Fitting a minibinder to a helical Nocardia protein

How can a small protein grip a helical surface that mixes aromatic rings, aliphatic side chains and charges? It has to cover the oily parts without stranding polar groups away from water. The target here is a type VII secretion target from Nocardia, possibly a single domain of it, and the binder is a helical miniprotein of 77 residues. All structures and binding outcomes below are computed, not measured.

Target sequence: MPGYLKVEPEQLRAIAKQHELVAANIRKWGEIPNAWLADFQSTYGMIADPVRAALVDYYDRRHDTAERLAAEHERTRDELIAAARALEDADQAGGRQISLVGGFDDETPPGGPTRRAPTDPAAPVGTSPDTPL

Starting binder sequence: SEKEQKFKLELILIVLKYDEDGDEDKFRKKVKKAMKKYYPNDKKEAKKAVKKLVKDFKKNGDDLAEILEEILEVLDS

Co-folded model of the target and the binder:
């Protein structure tokens, strides 16, 4: 059947590398020009201080935005690496990891004897057990 | 000069507000008002001051320099 895409671990790692490079570029974009800000009054005069403070606030917010965006890309990178490793492990094990995954996919609650989550199985905060809150 | 410095500082605040709210009409109006305030009959000197400001901010390689370049277009309109 033409039209099916094969996903190889190397393709996932290549995409992960792209996210890593994007994160680095975002952090570079978010760098605070500290030396330029330190010299601001010598360039724009003694009355410049309120404007310098506004620029500091701008560059601080840009920096925070850059860190958050870069972290999102790094999370995606890490997820792609994990997926590549899972594919490699399944392929290298032949049928063996598939058998182990079948066993691991059988989350047999062992009759619920292990106990109780200390914060109660009741969901007092209105969240499902699988919700990553 | 003190006039030139005050003009540049006011333009920086206008650019920071535009970056925050994206309001092109308000940006253009504030730029033209600032030009009339500091350079009412001397568009050439206003543009010269803006070009110095653009050059200074280009050293930071940031989006503010691009917005400052738009001021040159506003002054020509």
């Amino acid at each position: 059947m033409p039209g099916y895409l094969k996903v190889e671990p190397e393709q996932l790692r290549a995409i992960a590398k792209q996210h890593e490079l994007v994160a680095a570029n975002i952090r570079k974009w978010g760098e605070i020009p500290n030396a330029w800000l330190a010299d601001f009054q010598s360039t724009y005069g003694m009355i410049a201080d309120p404007v310098r403070a506004a620029l500091v606030d701008y560059y601080d917010r840009r920096h925070d935005t850059a860190e958050r965006l870069a972290a999102e890309h790094e999370r995606t990178r890490d997820e792609l690496i994990a997926a590549a490793r899972a594919l490699e492990d399944a392929d290298q094990a032949g049928g063996r990891q598939i058998s182990l995954v079948g066993g691991f996919d059988d989350e047999t609650p062992p009759g619920g004897p292990t106990r109780r989550a200390p914060t109660d199985p009741a969901a007092p905060v209105g969240t499902s057990p699988d919700t990553p809150l | 000069s003190e006039k030139e410095q005050k003009f540049k500082l006011e333009l920086i605040l206008i650019v920071l507000k535009y970056d925050e709210d994206g309001d092109e009409d308000k940006f253009r109006k504030k730029v033209k008002k600032a030009m009339k305030k500091y350079y009412p009959n001397d568009k050439k000197e206003a543009k010269k001051a803006v070009k110095k400001l653009v050059k200074d901010f280009k050293k930071n390689g940031d989006d503010l320099a691009e917005i400052l370049e738009e001021i040159l277009e506003v002054l020509d309109s």

At the start, the binder's first helix lies along target Phe40, Tyr44, Ile47, Val51, Leu55 and Tyr58, while its third helix and the following loop meet target Trp36 and Tyr59. Every mutation is in the binder, and each variant is compared with the working design, the best one so far.

Does Gln5Ile + Leu9Met sacrifice binding strength? No, predicted strength improves. In the first helix, Gln5 touches target Tyr44, whereas Ile5 also reaches Ile47. Met9 gives up Ile47 but keeps leucine's other partners, target Phe40, Tyr44, Ala48 and Val51. Binder Lys8 loses target Tyr44, and Ile12 loses Phe40. A hydrophobic isoleucine and a flexible methionine plausibly suit this oily patch, though their contributions cannot be separated. This variant becomes the working design.

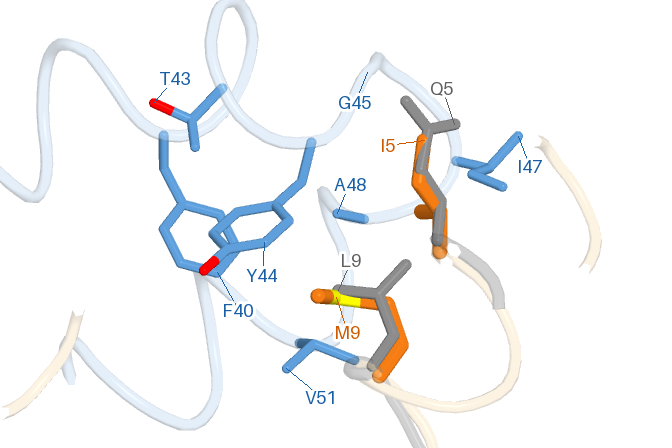
Gln5Ile and Leu9Met near target Phe40, Tyr44, Ile47 and Val51, with old side chains gray, new ones orange and target residues blue. Each close-up shows one of several predicted models, with close polar atoms joined by dashes; the text goes by what most predictions agree on, which may be fewer bonds.

Would Leu13Phe + Phe57Leu be considered an affinity-maturing change? No, it erodes predicted affinity. In the first helix, Phe13 adds target Pro50 and Ala54 to leucine's contact with Val51. In the third, Leu57 keeps target Trp36 but no longer reaches Leu55. The lost aromatic packing may outweigh the new contacts, or Phe13 may itself fit poorly. Neither mutation is kept.

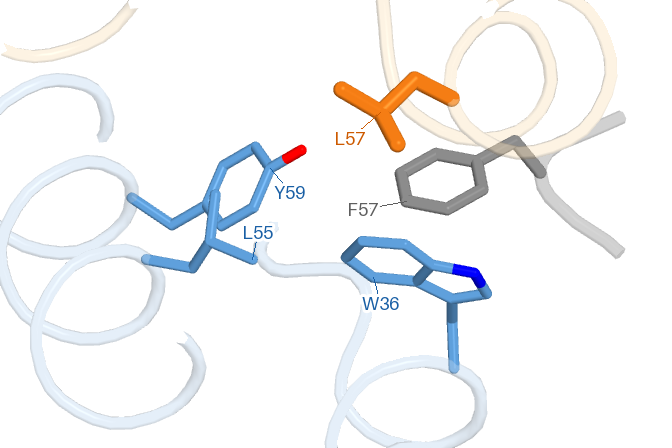
Phe57Leu beside target Trp36, Leu55 and Tyr59.

Does the Ile5Met + Phe57Asn variant still hold onto the target as well as the working design? No, it is predicted to hold on far less well. Met5 retains target Tyr44 but loses Ile47. Asn57 only grazes target Trp36 and misses Leu55, and binder Asp56 loses its hydrogen bond and packing with Trp36. A small polar amide is probably a poor substitute for a ring on this hydrophobic surface, though either mutation may contribute.

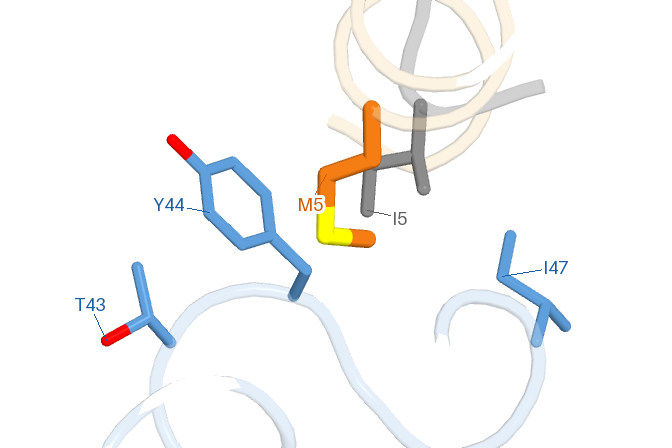
Ile5Met beside target Thr43, Tyr44 and Ile47.

Does Asp62Lys + Asp63Tyr reduce binding to the target? No, predicted binding holds. In the working design, loop residue Asp62 hydrogen-bonds to target Tyr59, packs against it and forms a salt bridge with target Arg62. Lys62 finds no lasting partner. In the fourth helix, Tyr63 trades a hydrogen bond to target Trp29 for packing on Trp29 and Arg62, while the backbone of binder Gly61 bonds to Tyr59. Gains may offset losses, or these polar contacts may be worth little. The working design stays.

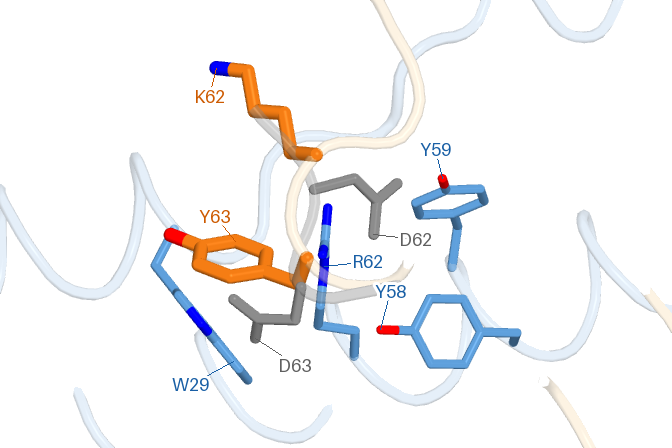
Asp62Lys and Asp63Tyr among target Trp29, Tyr58, Tyr59 and Arg62.

What happens to binding when the binder carries Asp19Glu + Asp62Glu? Predicted binding stays about level. In the first helix, Asp19 only brushes target Tyr58, while the longer Glu19 packs on it and forms a salt bridge with target Arg61. Glu62 keeps its charge but loses steady contact with the target. Exposed salt bridges compete with water, so exchanging one for another may change little. The pair is not adopted.

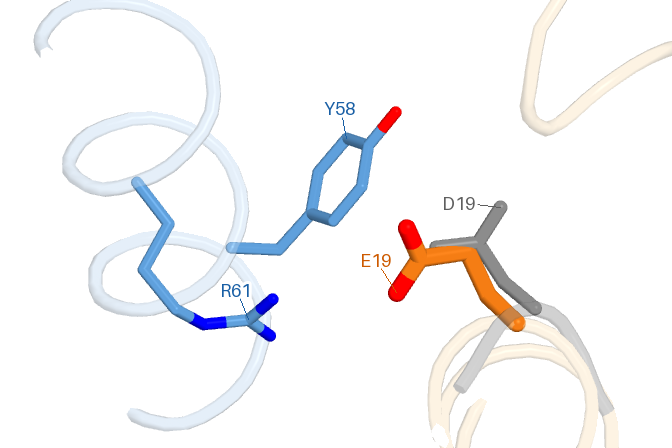
Asp19Glu beside target Tyr58 and Arg61.

Does Leu16Phe + Leu53Val sacrifice binding strength? Yes, a great deal of predicted strength is lost. Phe16, in the first helix, meets the same target residues as leucine: Ala54, Leu55 and Tyr58. The shorter Val53, in the third, almost loses target Tyr44. A new salt bridge from binder Glu20 to target Arg61 does not compensate. Crowding at 16 or a gap at 53 is possible, but the contacts alone do not explain so large a drop.

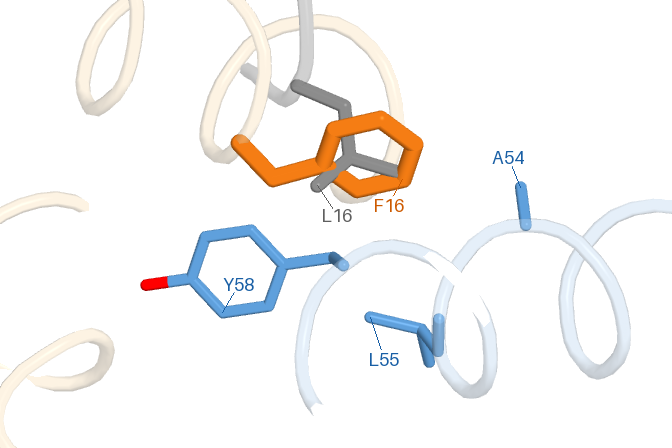
Leu16Phe against target Ala54, Leu55 and Tyr58.

Would Ile5Gln + Met9Tyr count as an affinity-maturing change? No, it sharply erodes predicted affinity. Restoring Gln5 gives up target Ile47. Tyr9 touches target Ile47 and Val51 but loses methionine's contacts with Phe40, Tyr44 and Ala48, and binder Asp63 loses its hydrogen bond to target Trp29. The rigid ring probably cannot settle where methionine does, although the reversal at 5 may share the cost.

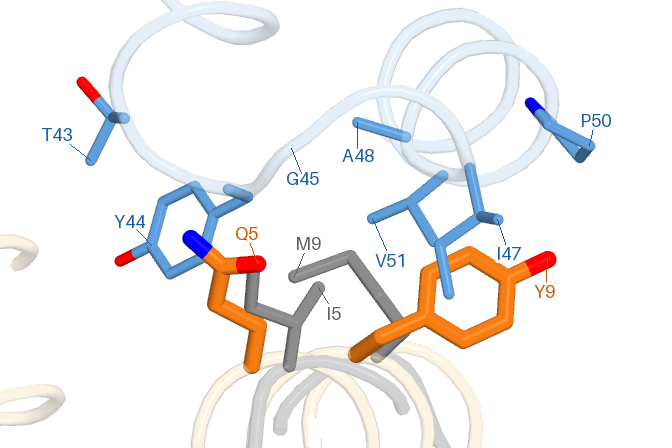
Ile5Gln and Met9Tyr near target Tyr44, Ile47, Ala48 and Val51.

Does the Phe57Leu + Leu64Lys variant hold onto the target as well as before? No, its modelled hold is weaker. Leu57 again loses target Leu55. In the fourth helix, Lys64 preserves packing on target Tyr58 and adds a hydrogen bond to it, but brings a positive charge close to target Arg62. Repulsion may contribute. Still, both variants containing Leu57 fall behind, which casts suspicion on that mutation without isolating it.

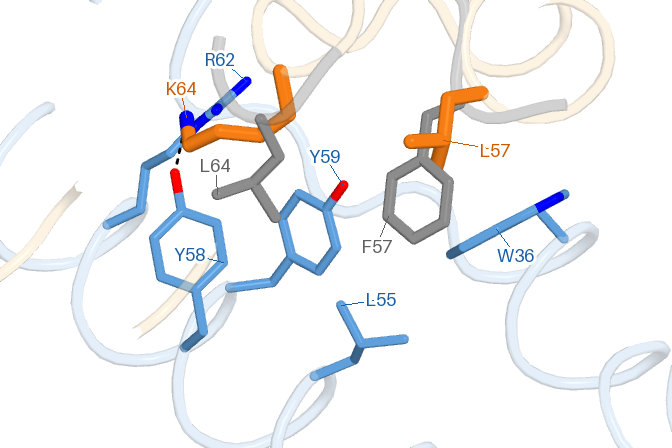
Phe57Leu and Leu64Lys among target Trp36, Leu55, Tyr58 and Arg62.

Does Ile12Val + Asp62Asn reduce binding? No, computed binding holds. Val12, in the first helix, still packs on target Val51 and Leu55 despite being smaller. Asn62 keeps the hydrogen bond to target Tyr59 but loses packing on it and the salt bridge to target Arg62. Binder Asp19 gains a hydrogen bond to target Tyr58. The negative charge at binder position 62 again looks dispensable, but without a gain the working design is unchanged.

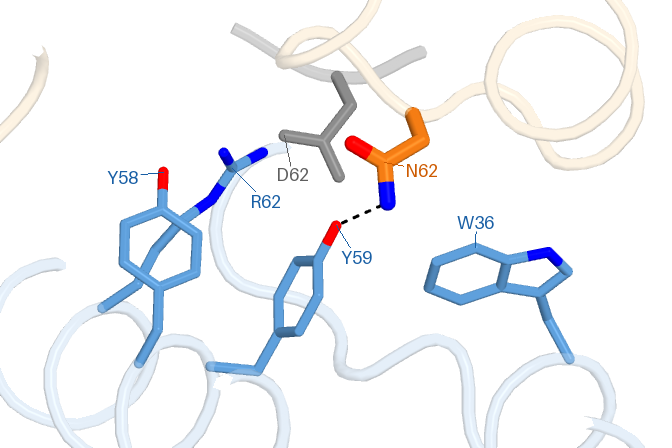
Asp62Asn near target Trp36, Tyr58, Tyr59 and Arg62.

What happens to binding with Leu13Val + Leu64Met? It is expected to stay about level. Val13 withdraws almost entirely from target Val51, while Met64 keeps target Tyr58 and extends to Leu55. Both positions remain hydrophobic, and a small loss at one may balance a small gain at the other. Neither mutation is carried forward.

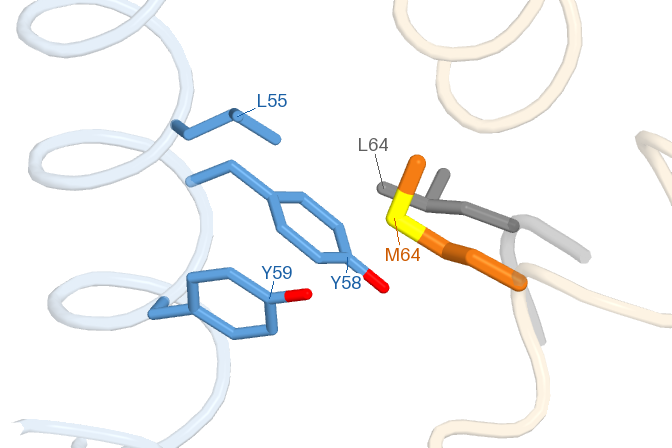
Leu64Met beside target Leu55, Tyr58 and Tyr59.

Does Asp56Tyr + Asp62Gln sacrifice binding strength? No, predicted strength improves. In the third helix, Asp56 hydrogen-bonds to target Trp36 and Tyr44 and packs only on Trp36. Tyr56 packs on target Trp36, Phe40, Thr43 and Tyr44, with hydrogen bonds to Trp36, Asp39 and the Phe40 backbone. Gln62 gives up the salt bridge, keeps the bond to target Tyr59 and packs on target Pro33 and Trp36.

The binder also shifts. Its Glu2, Lys8 and Ile12 gain target Ile47, Tyr44 and Phe40 respectively, while its Phe57, Asn60 and Asp63 lose Leu55, Pro33 and Trp29. Seating a ring among the target's aromatics is a likely source of the gain, though Gln62 may help. This variant becomes the working design.

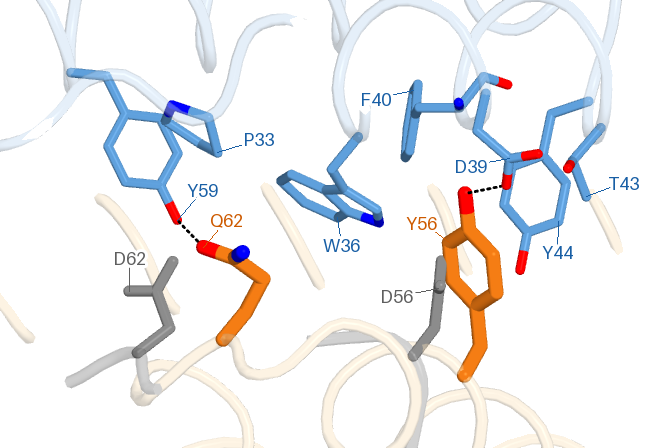
Asp56Tyr and Asp62Gln among target Pro33, Trp36, Asp39, Phe40, Tyr44 and Tyr59.

Would Asn60Gly + Asp63Glu be considered affinity-maturing? No, predicted affinity stays flat. Glycine removes most of the third-helix residue's packing on target Trp36. Glu63 keeps the salt bridge to target Arg62 and adds a hydrogen bond to Trp29. As the binder shifts, its Asp19 and Glu20 release target Tyr58 and Arg61. These outlying contacts appear exchangeable, and the working design stays.

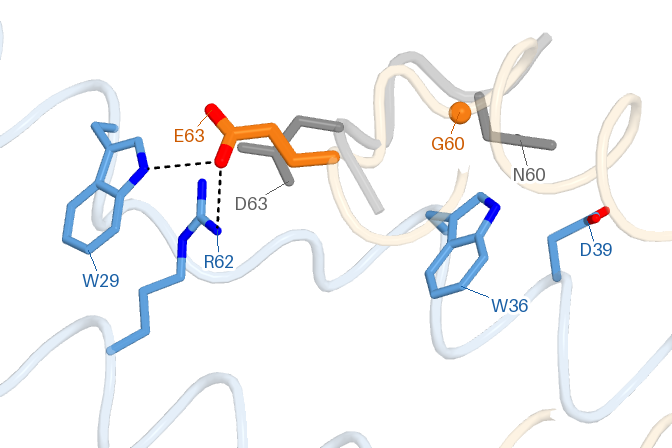
Asn60Gly and Asp63Glu near target Trp29, Trp36, Asp39 and Arg62.

Does the Leu13Gln + Phe57Trp variant still hold onto the target as well? No, its predicted hold is much weaker. Gln13 still touches target Val51, and Trp57 adds target Leu55 to Trp36. The binder shifts, again separating its Asp19 and Glu20 from target Tyr58 and Arg61, but the previous variant tolerates that loss. The contacts therefore explain little. A polar amide against valine or an oversized ring may be responsible, and reaching Leu55 is evidently not enough.

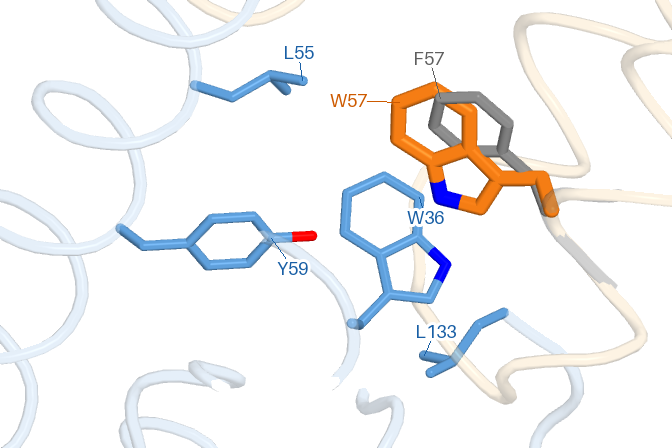
Phe57Trp near target Trp36, Leu55 and Tyr59, with the old binder laid onto the new pose.

Does Lys6Val + Met9Trp reduce binding? Yes, it greatly reduces predicted binding. In the first helix, the short Val6 loses lysine's packing on target Ile47. Trp9 touches target Ile47, Ala48 and Val51 but, like Tyr9, loses Phe40 and Tyr44. Binder Glu2 and Ile5 also lose Ile47, and Lys8 loses Tyr44. A bulky ring may pry this end of the helix away, although Val6 cannot be cleared of blame.

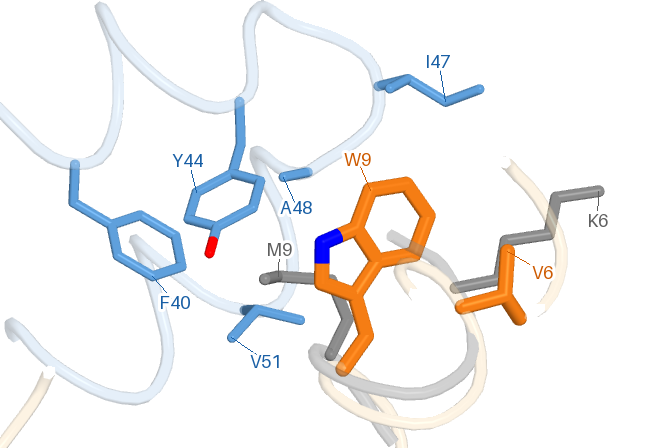
Lys6Val and Met9Trp near target Phe40, Tyr44, Ile47, Ala48 and Val51.

What happens to binding when the binder carries Glu2Asp + Tyr56Phe? Modelled binding stays about level. Asp2, near the start of the first helix, loses target Ile47. Phe56 lacks the hydroxyl and loses the hydrogen bonds to target Asp39 and Phe40, yet packs on both and on Trp36, Thr43 and Tyr44, with its backbone bonding to Trp36. The binder shifts, and its Phe57 regains target Leu55. The ring at 56 seems to matter more than the hydroxyl. The working design keeps Glu2 and Tyr56.

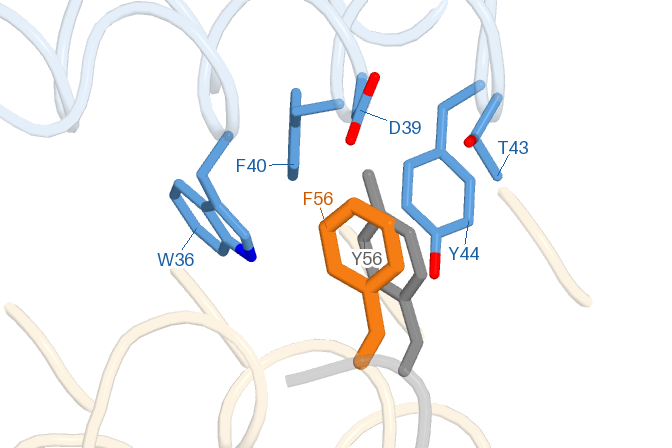
Tyr56Phe among target Trp36, Asp39, Phe40, Thr43 and Tyr44.

Does Met9Val + Tyr56Asp sacrifice binding strength? Yes, predicted strength falls steeply. Val9 retains target Ala48 and Val51 but falls short of Phe40 and Tyr44. Asp56 replaces the ring's broad packing with a hydrogen bond to target Tyr44. Binder Leu53 regains Tyr44, to no avail. Both mutations withdraw packing from the same target aromatics, which probably explains the loss, though the blame cannot be divided.

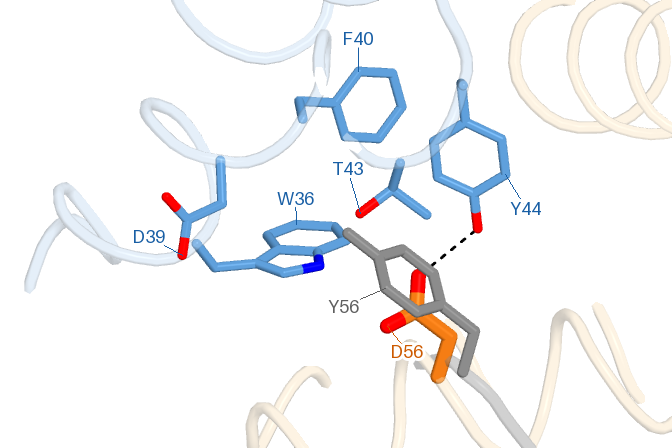
Tyr56Asp among target Trp36, Asp39, Phe40, Thr43 and Tyr44.

The best design overall carries Gln5Ile + Leu9Met + Asp56Tyr + Asp62Gln. It is predicted to bind far better than the starting design, and its interface is modelled with confidence.

Final binder sequence: SEKEIKFKMELILIVLKYDEDGDEDKFRKKVKKAMKKYYPNDKKEAKKAVKKLVKYFKKNGQDLAEILEEILEVLDS

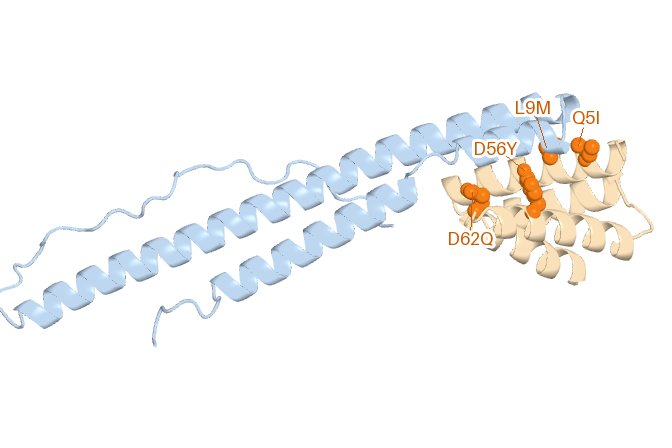
The final complex, with the target pale blue, the binder pale orange and side chains that differ from the start as orange spheres.

What does this target want from a binder? The predictions favor close hydrophobic packing around target Trp36, Phe40 and Tyr44, continuing along Ile47, Val51, Leu55 and Tyr58. Binder position 56 does best with an aromatic ring, either tyrosine or phenylalanine. Position 9 favors a long, flexible hydrophobe, methionine, supported by isoleucine at 5. Variants with tyrosine, tryptophan or valine at 9 all lose target Phe40 and Tyr44 from that residue and are predicted to bind far worse.

The predictions also favor keeping binder Phe57, Leu16 and Leu53, with aliphatic side chains at 12, 13 and 64, where modest size changes are tolerated. They caution against smaller or larger replacements at 57, a polar residue at 13 and a positive charge at 64 beside target Arg62. Since every mutation comes in a pair, these individual preferences remain inferences. Binder positions 19, 60, 62 and 63 are more forgiving, and variants that mainly rearrange their hydrogen bonds and salt bridges bring no predicted gain.